# Mutating a nanobody against a putative 3-methyladenine DNA glycosylase

The target is a putative 3-methyladenine DNA glycosylase from Sphingobacteriaceae.

Target sequence: MLDQLEHAKLPDGFYLREDVLLIARELLGKKLCTDVDGLFSSGIIVEVEAYMGPEDRGSHAYNNKRTNRNEVMYARGGVVYMYICYGIHDMLNIVTGAEGSSHAILIRALQPADGIPIMQSRRGITDLKKLCKGPGALAKAMGLVKLHNGISLQSDKIWIEENKDVSPENVVETARVGMNFEGIYKSIPWRFYIKGNPYISKK

Starting nanobody, numbered sequentially along the chain: QLQLVESGGGLVQAGGSMRLSCAASGSIINSFMGWHRQAPGKQRELVAAIKDGKAYYDDSVKGRFTISRDNTKNTVYLQMNSLKVEDTAVYYCARFGYSFSLKKYWGQGTQVTVSS

Here is the predicted structure of the unmutated complex.
């Protein structure tokens, strides 16, 4: 029977839970989906980072910073926060928690699933392991740009589906990438990835 | 809601030692737990954190402070040695993952005062 496993879109309540670290771990193994201009693509989430609002020196919301640029971080959870890094890379973040929390989860890598030819065309490469290896690469492969900032994950454009759970023993917890400052937030293990997965952006 | 109660603070001379305790009203197994401090006129800052026996420290306290936990008592400890006047602050225990802007995730704290 091909009843196409109703890959239930993760409900709004999934993102509204208060524990951003739990949400980040549970996103591993879920399927990120986009439908951009009628072109469907998907990838399995294999690497994420958690950012904990005003006390987290790694967060755009550190020290209660709130600007027009990062305003979406303060929205009620269940929306995307897109920003441009280094002037050229779109970066996909999932906003979580109650309105005002400023918690976010950066998606760092995907294993390509549906729509591989579409992703290859967007990226201009054929190598499956390189398509979605890194936050900028995966945003481009999935057709995501800053214009998508603030879109609901209950939409028909960007959403996340149930897929396979990843057991705790298969999750690596380690320091986040690119923390160019001193202190405990440089080393705190808020990057999570599937152990041994060849699609992660960095070991 | 999980309640956290800090205790063990007080007055101590520089160079001295003190142990803080944080009693939780429910299980903290598999939780990421931490100690924060807030000195007068300063922002609350994370000092130490622990999960599954692995500990993380701010550079200002490395080698002097030790975080530990007793899962059977649902209690987190902060052993503070070689205390400095700069360690004077109210110390708060917290469970990570939750918004710290909400009053319900912070207790009253415990005052530590280090005199020269």
């Amino acid at each position: 029977m091909l009843d196409q496993l109703e890959h239930a879109k993760l409900p709004d309540g999934f993102y509204l839970r208060e524990d951003v670290l739990l949400i980040a771990r549970e996103l591993l193994g879920k399927k990120l989906c986009t439908d951009v201009d009628g072109l469907f693509s998907s990838g399995i989430i294999v690497e994420v980072e958690a950012y904990m609002g005003p006390e987290d020196r790694g967060s755009h919301a550190y020290n209660n910073k709130r600007t027009n640029r990062n305003e979406v971080m303060y929205a009620r959870g269940g929306v995307v926060y897109m920003y441009i890094c280094y002037g050229i890379h779109d970066m996909l973040n999932i906003v979580t928690g109650a309105e005002g929390s400023s918690h976010a989860i950066l998606i760092r890598a995907l294993q390509p699933a549906d729509g591989i030819p579409i992703m290859q065309s967007r990226r201009g490469i054929t190598d499956l392991k390189k398509l979605c290896k890194g936050p900028g690469a995966l945003a481009k492969a999935m057709g995501l740009v800053k214009l998508h900032n603030g879109i609901s994950l209950q939409s028909d454009k960007i959403w996340i589906e149930e897929n396979k759970d990843v057991s705790p023993e298969n999750v690596v917890e380690t320091a986040r990438v690119g923390m160019n400052f001193e202190g405990i937030y440089k080393s705190i293990p808020w990057r999570f990835y599937i152990k041994g997965n060849p699609y992660i952006s960095k070991k | 809601q999980l309640q956290l109660v800090e205790s063990g603070g007080g007055l101590v001379q520089a160079g001295g030692s003190m142990r803080l305790s944080c009693a939780a009203s429910g299980s903290i197994i598999n939780s990421f737990m931490g100690w924060h401090r807030q000195a007068p006129g300063k922002q609350r800052e994370l000092v130490a954190a622990i999960k599954d026996g692995k500990a993380y420290y701010d550079d200002s306290v490395k080698g002097r402070f030790t975080i530990s936990r007793d899962n059977t008592k649902n209690t987190v400890y902060l052993q503070m040695n070689s205390l400095k006047v700069e360690d004077t602050a109210v110390y708060y225990c917290a469970r990570f993952g939750y918004s710290f802007s909400l009053k319900k995730y912070w207790g009253q704290g415990t005052q530590v005062t280090v005199s020269s």

All structures and binding outcomes here are computed predictions, untested by experiment.

## Phenylalanine 96 to leucine, leucine 102 to asparagine

Is predicted binding up, down or flat after these CDR3 mutations?

Result: Up. This variant becomes the working design.

Phe96 packs against target Met52 and Trp190, which the smaller Leu96 only brushes. Asn102 grazes target Glu18, while binder Gly97 loses a backbone hydrogen bond to target Val20 and binder Lys104 its salt bridge to Glu18. These thinner contacts do not explain the gain.

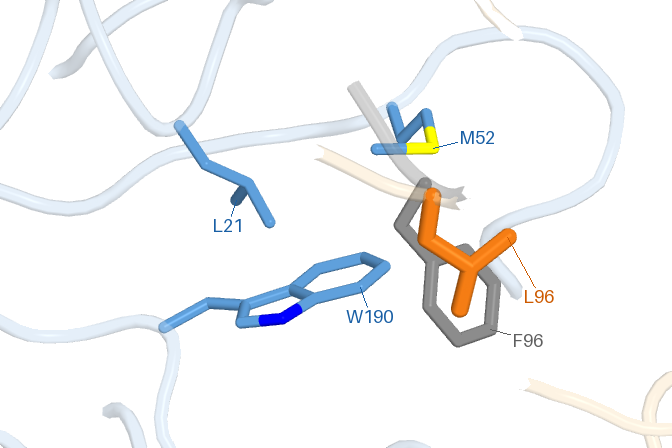
Phenylalanine 96 to leucine, with the old side chain gray, the new one orange, and target Leu21, Met52 and Trp190 blue. Dashes in these pictures mark polar contacts in a single prediction; the discussion ignores those that don't recur across predictions.

## Aspartate 58 to phenylalanine, glycine 97 to tryptophan

If these aromatic residues went into the binder, would the complex be more or less stable?

Result: Much less stable in prediction, so neither is kept.

In CDR2, Phe58 cannot make the hydrogen bond that Asp58 forms with the backbone of target Ile184. Trp97 presses against target Glu18, Asp19 and Met52, and the binder shifts. The added bulk may gain contact at the expense of overall fit.

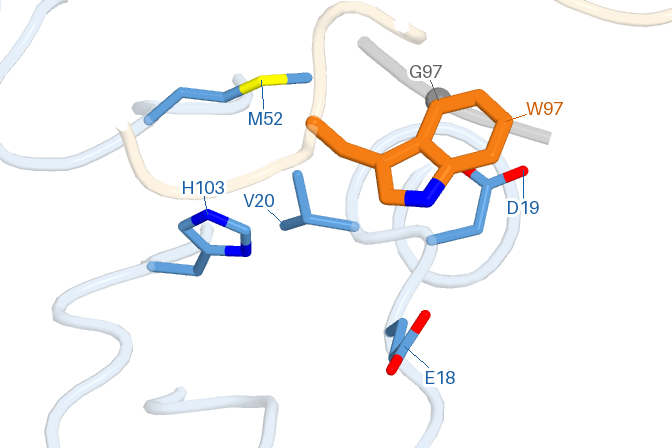
Glycine 97 to tryptophan near target Glu18, Asp19 and Met52, with the old binder overlaid on the new pose.

## Phenylalanine 32 to leucine, lysine 51 to tyrosine

Can this pair be regarded as beneficial for engaging the target?

Result: No, it is predicted to be highly detrimental and is dropped.

Phe32 in CDR1 rests on target Leu21, Ile188 and Pro189. Lys51 in CDR2 forms a salt bridge with target Glu173, though it also lies near the target's positive Arg25. The variant cannot be placed reliably, perhaps because it lacks the ring, the charge or both.

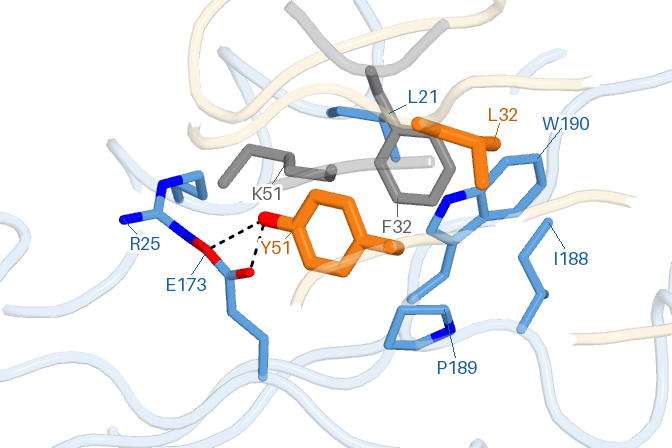
Phenylalanine 32 to leucine and lysine 51 to tyrosine, with target Leu21, Arg25, Glu173 and Ile188.

## Leucine 96 to tryptophan, asparagine 102 to alanine

Might this variant be expected to bind better or more poorly?

Result: Far poorer binding is expected. The working design stands.

Leu96 lightly touches target Asp19, Leu21, Met52 and Trp190. No trustworthy binding mode emerges for the variant. Tryptophan may be too large here, although Ala102 also removes a polar group beside target Glu18.

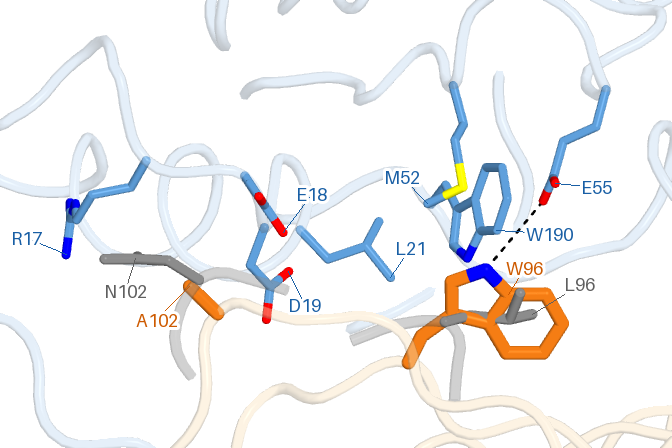
Leucine 96 to tryptophan and asparagine 102 to alanine, with target Glu18, Leu21, Met52 and Trp190.

## Glycine 97 to tyrosine, tyrosine 98 to alanine

Consider moving the tyrosine one place along CDR3. Does that raise, lower or preserve binding?

Result: It lowers predicted binding sharply and is not kept.

Tyr97 lies against target Asp19 and Met52, but Ala98 loses the backbone hydrogen bond that Tyr98 makes to Asp19. Replacing a flexible glycine and trimming its neighbor may reshape the loop unfavorably.

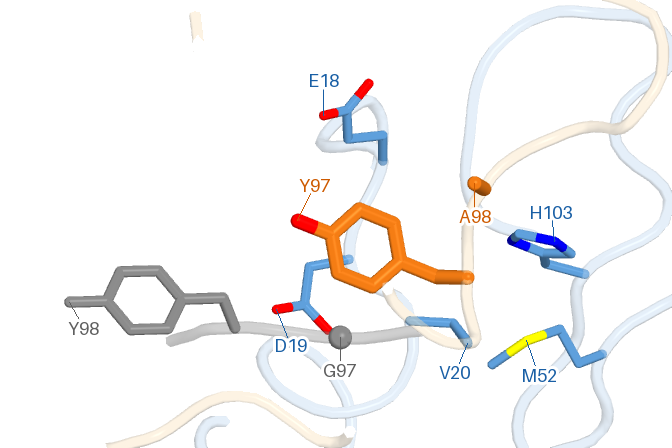
Glycine 97 to tyrosine and tyrosine 98 to alanine near target Asp19 and Met52, with the old binder overlaid on the new pose.

## Glycine 97 to leucine, asparagine 102 to leucine

How would these leucines change the interaction with the target?

Result: They are predicted to weaken it greatly. Both are discarded.

Gly97 sits lightly against target Asp19 and Leu21, and Asn102 against target Glu18. The variant's position is uncertain, but leucines could crowd the loop and would offer the acidic residues no polar partner.

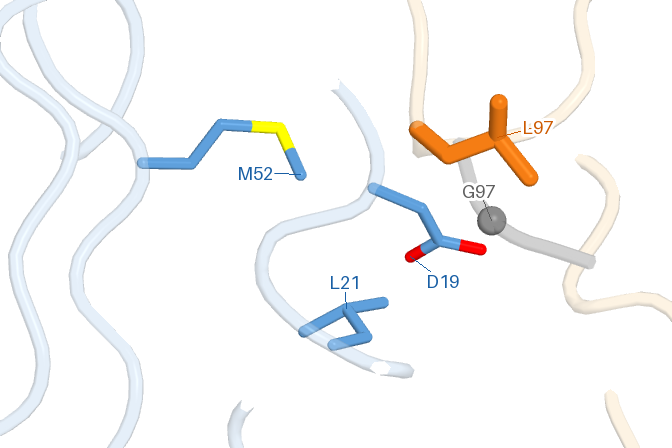
Glycine 97 to leucine, with target Asp19, Leu21 and Met52.

## Tyrosine 56 to asparagine, aspartate 58 to tyrosine

Does predicted binding go up, go down or stay flat after these CDR2 mutations?

Result: Far down. The working design is unchanged.

Tyr56 covers target Ile184, Ser187, Ile188 and Pro189, a largely nonpolar patch that small, polar asparagine probably cannot span. The hydrogen bond from Asp58 is also at risk. With no dependable model of the complex, either mutation could be responsible.

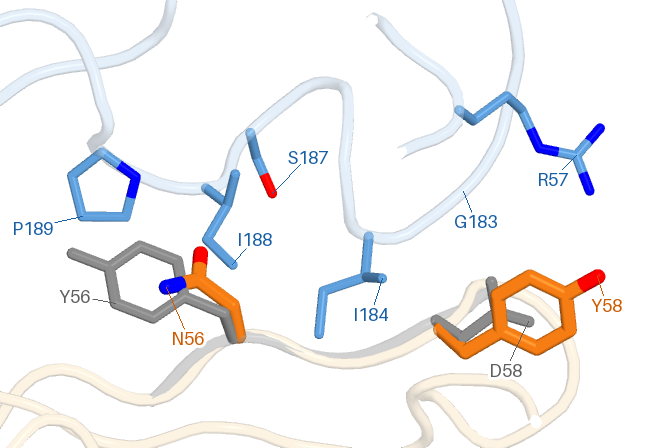
Tyrosine 56 to asparagine and aspartate 58 to tyrosine near target Ile184 and Pro189, with the variant overlaid on the earlier pose.

## Alanine 49 to leucine, glycine 97 to tyrosine

With these larger side chains, would the complex be more or less stable?

Result: Much less stable as modelled, so neither carries forward.

Ala49 in CDR2 grazes target Ile184, whereas Leu49 reaches target Ile188. Binder Phe32 trades Ile188 for target Trp190 and Phe192, and Tyr97 meets target Asp19. Leu49 may displace Phe32, though losing Gly97 is also a plausible cause.

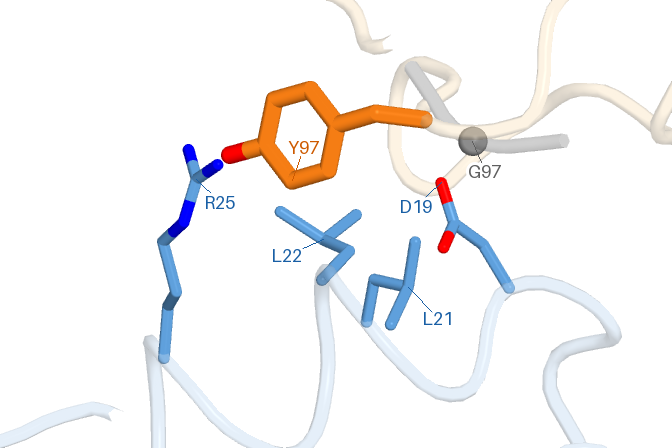
Glycine 97 to tyrosine, with target Asp19, Leu21, Leu22 and Arg25.

## Tyrosine 56 to leucine, serine 99 to glutamine

Can these mutations be counted as helpful for engaging the target?

Result: No, they are computed to be very harmful and are set aside.

The variant finds no convincing placement. Ser99 in CDR3 has no lasting target contact, so suspicion falls on the loss of Tyr56. Leucine is hydrophobic but may not replace a broad ring across target Ile184 and Pro189.

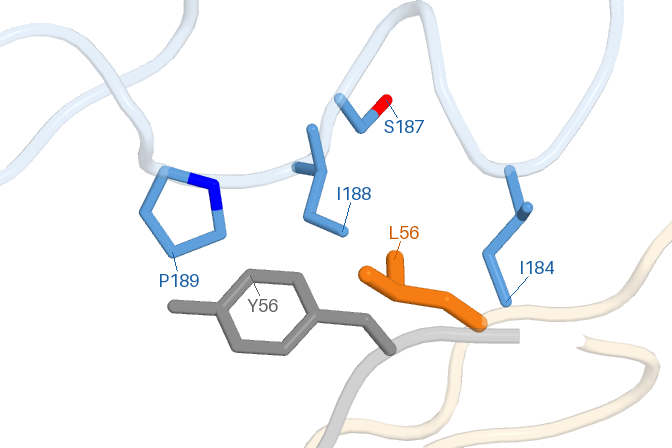
Tyrosine 56 to leucine, with target Ile184, Ser187, Ile188 and Pro189.

## Tyrosine 57 to aspartate, aspartate 58 to leucine

Should we expect poorer, similar or better binding from this variant?

Result: Much poorer binding is expected, and the working design stays.

Tyr57 only skims target Ile184, while Asp58 hydrogen-bonds to its backbone. Leucine's side chain cannot do that, and an aspartate next door apparently does not compensate. The variant's contacts are too uncertain to confirm this.

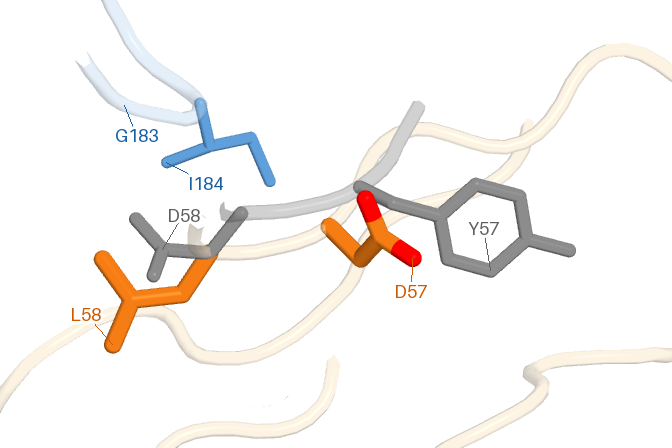
Tyrosine 57 to aspartate and aspartate 58 to leucine, with target Gly183 and Ile184.

## Phenylalanine 32 to isoleucine, serine 99 to threonine

Consider these branched replacements. Do they raise, lower or preserve binding?

Result: They lower predicted binding steeply. Neither is retained.

Isoleucine branches close to the backbone and may lack the reach of Phe32 toward target Leu21, Ile188 and Pro189. Thr99 could also alter CDR3, and the complex is not modelled reliably enough to tell.

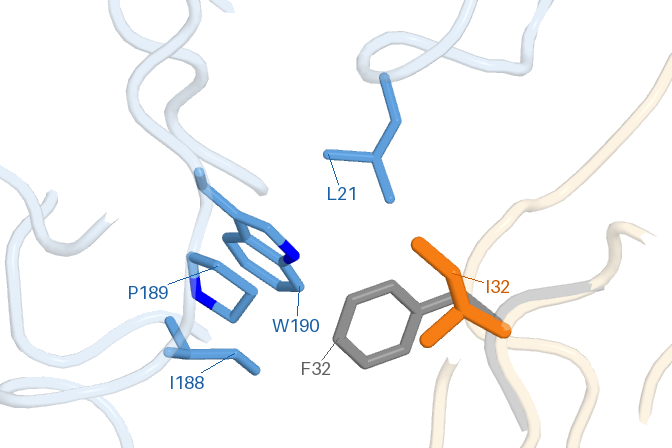
Phenylalanine 32 to isoleucine near target Leu21, Ile188 and Pro189, with the variant overlaid on the earlier pose.

## Phenylalanine 100 to isoleucine, tyrosine 105 to histidine

How would these CDR3 mutations change the interaction?

Result: They are predicted to strengthen it. Both join the working design.

Neither Phe100 nor Tyr105 holds a steady target contact beforehand. Ile100 just reaches target Leu22, and His105 has no stable partner. Binder Phe32 gains packing against target Trp190, so the benefit may be indirect and cannot be assigned to either mutation.

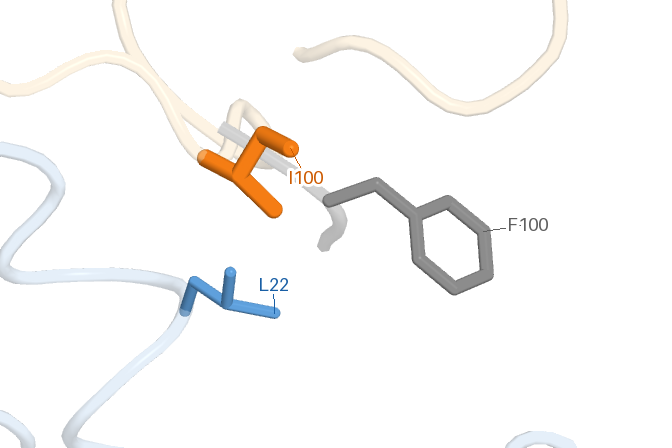
Phenylalanine 100 to isoleucine near target Leu22, with the old binder overlaid on the new pose.

## Leucine 96 to tyrosine, lysine 104 to isoleucine

Up, down or flat: where does predicted binding go with this pair?

Result: About flat, so the working design stays as it is.

Light contacts become firmer. Tyr96 settles against target Leu21 and Met52, while Ile104 packs against target Glu18, Asp19 and Met52 and makes a backbone hydrogen bond to Glu18. Framework Gln43 adds hydrogen bonds to target Pro54 and Asn64. More contact need not mean better predicted binding.

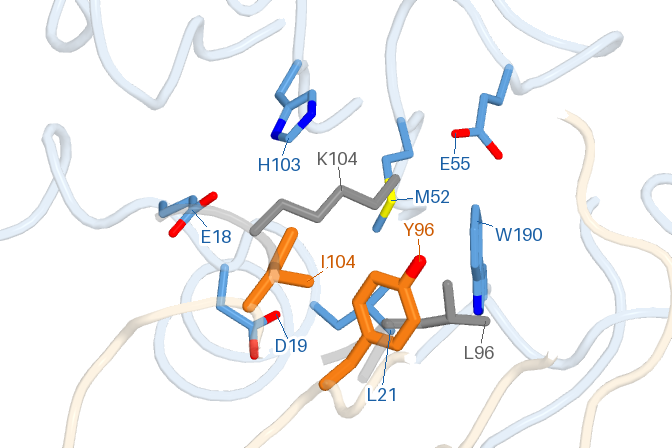
Leucine 96 to tyrosine and lysine 104 to isoleucine, with target Glu18, Asp19, Leu21 and Met52.

## Leucine 96 to isoleucine, isoleucine 100 to tryptophan

If both entered the binder, would the complex be more or less stable?

Result: Less stable in prediction. They are left out.

Ile96 lies more firmly on target Met52 and Trp190 than Leu96 does, and Trp100 grazes target Glu55 instead of Leu22. Binder Tyr98 gains a hydrogen bond to target Asp19, but binder Phe32 loses its packing against Trp190, which may matter more.

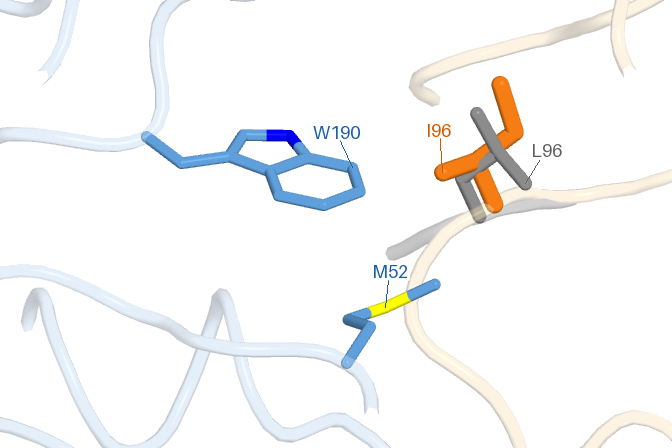
Leucine 96 to isoleucine, with target Met52 and Trp190.

## Glycine 97 to leucine, asparagine 102 to leucine, alongside Ile100 and His105

Can this pair be regarded as beneficial in the updated binder?

Result: No, it is again predicted to be severely detrimental and is dropped.

Gly97 still borders target Asp19 and Leu21, and Asn102 target Glu18. With leucines there, the binder again has no credible placement, suggesting that the other CDR3 changes do not help accommodate them.

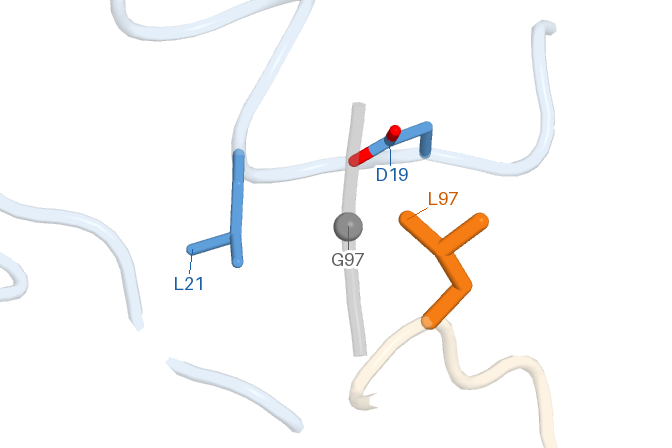
Glycine 97 to leucine, with target Asp19 and Leu21.

## Phenylalanine 32 to leucine, histidine 105 to tyrosine

Might this variant bind more tightly or more poorly?

Result: Far poorer binding is expected. Phe32 and His105 stay.

Leu32 keeps target Ile188 and Trp190 but loses Leu21 and Pro189. Tyr105 gains a hydrogen bond to target Glu18. Reduced packing is a plausible cost, although the variant also reverses half of an earlier favorable pair.

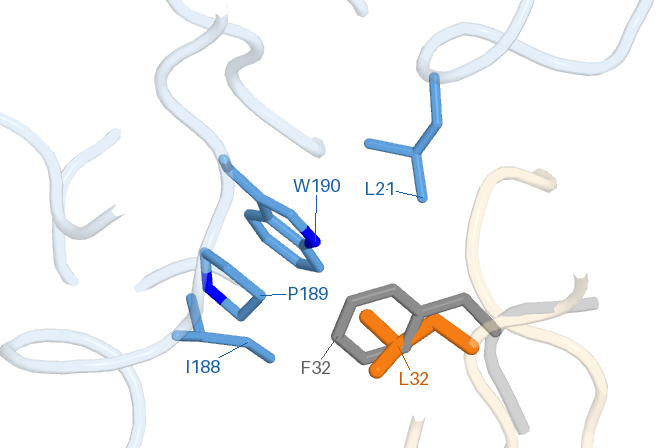
Phenylalanine 32 to leucine, with target Leu21, Ile188, Pro189 and Trp190.

## Phenylalanine 32 to methionine, aspartate 58 to glutamate

Consider these more flexible side chains. Do they raise, lower or preserve binding?

Result: They raise predicted binding, and both enter the working design.

Like Leu32, Met32 gives up target Leu21, but its unbranched chain keeps Pro189 along with Ile188 and Trp190. Pro189 may therefore matter more than Leu21. Asp58 by now only packs against target Ile184, whereas the longer Glu58 also hydrogen-bonds to its backbone. Either mutation could supply the gain.

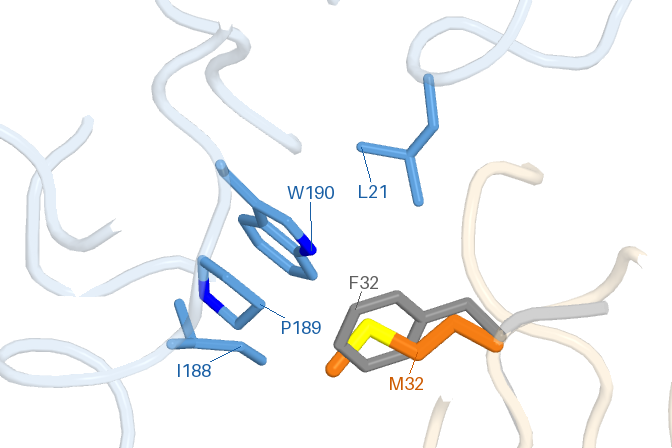
Phenylalanine 32 to methionine, with target Leu21, Ile188, Pro189 and Trp190.

## Tyrosine 56 to serine, glycine 97 to asparagine

How would these small polar residues change the interaction?

Result: They are predicted to weaken it greatly and are not adopted.

Tyr56 rests on target Ile184, Ser187 and Pro189, and Gly97 has regained its backbone hydrogen bond to target Val20. Serine removes the ring, and asparagine may disturb the loop's backbone, though how this variant sits is unresolved.

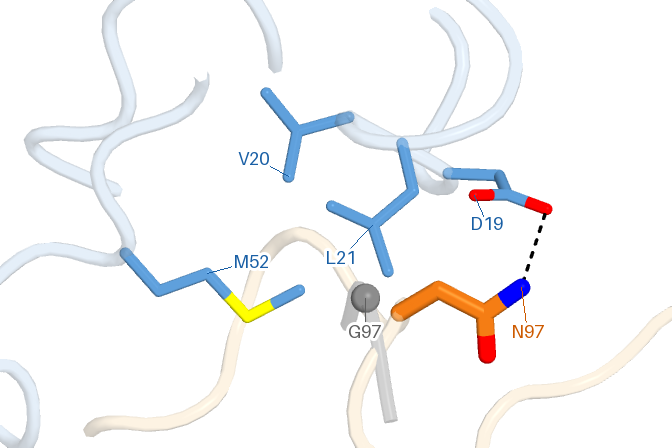
Glycine 97 to asparagine, with target Asp19, Val20, Leu21 and Met52.

## The resulting design and what the target wants

The best design carries Met32, Glu58, Leu96, Ile100, Asn102 and His105. Its interface is confidently modelled, and its predicted binding is far better than that of the starting nanobody.

Final sequence: QLQLVESGGGLVQAGGSMRLSCAASGSIINSMMGWHRQAPGKQRELVAAIKDGKAYYEDSVKGRFTISRDNTKNTVYLQMNSLKVEDTAVYYCARLGYSISNKKHWGQGTQVTVSS

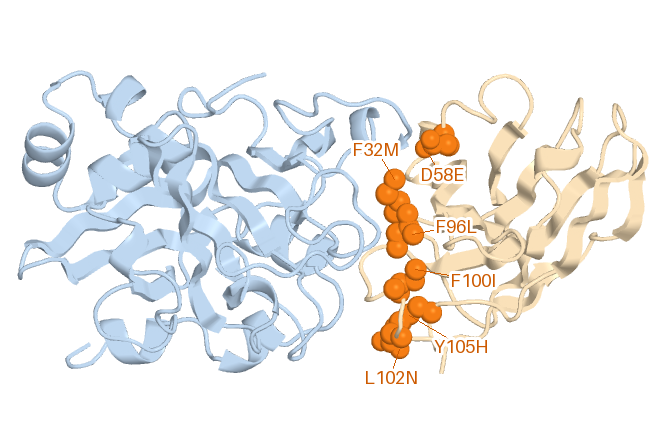
The whole final complex, with the target pale blue, the binder pale orange and the mutated side chains as orange spheres.

The predictions favor nonpolar cover over the target stretch from Ile184 to Trp190, supplied by binder Met32, Tyr56 and framework Leu46. They favor methionine or phenylalanine at binder position 32, tyrosine at 56, and an acidic residue at 58 that can reach the backbone of target Ile184. Binder Lys51 keeps its salt bridge to target Glu173.

In CDR3, they favor Gly97, whose backbone pairs with target Val20, and the best design surrounds target Glu18 with polar Asn102, Lys104 and His105. There is some latitude, since binder Tyr96 with Ile104 fares about as well as Leu96 with Lys104.

The predictions disfavor variants that replace binder Gly97, shrink Tyr56, or place leucine or isoleucine at 32, a hydrophobic or aromatic residue at 58, or tryptophan at 96. Because the mutations come in pairs, each preference for a single position is an inference.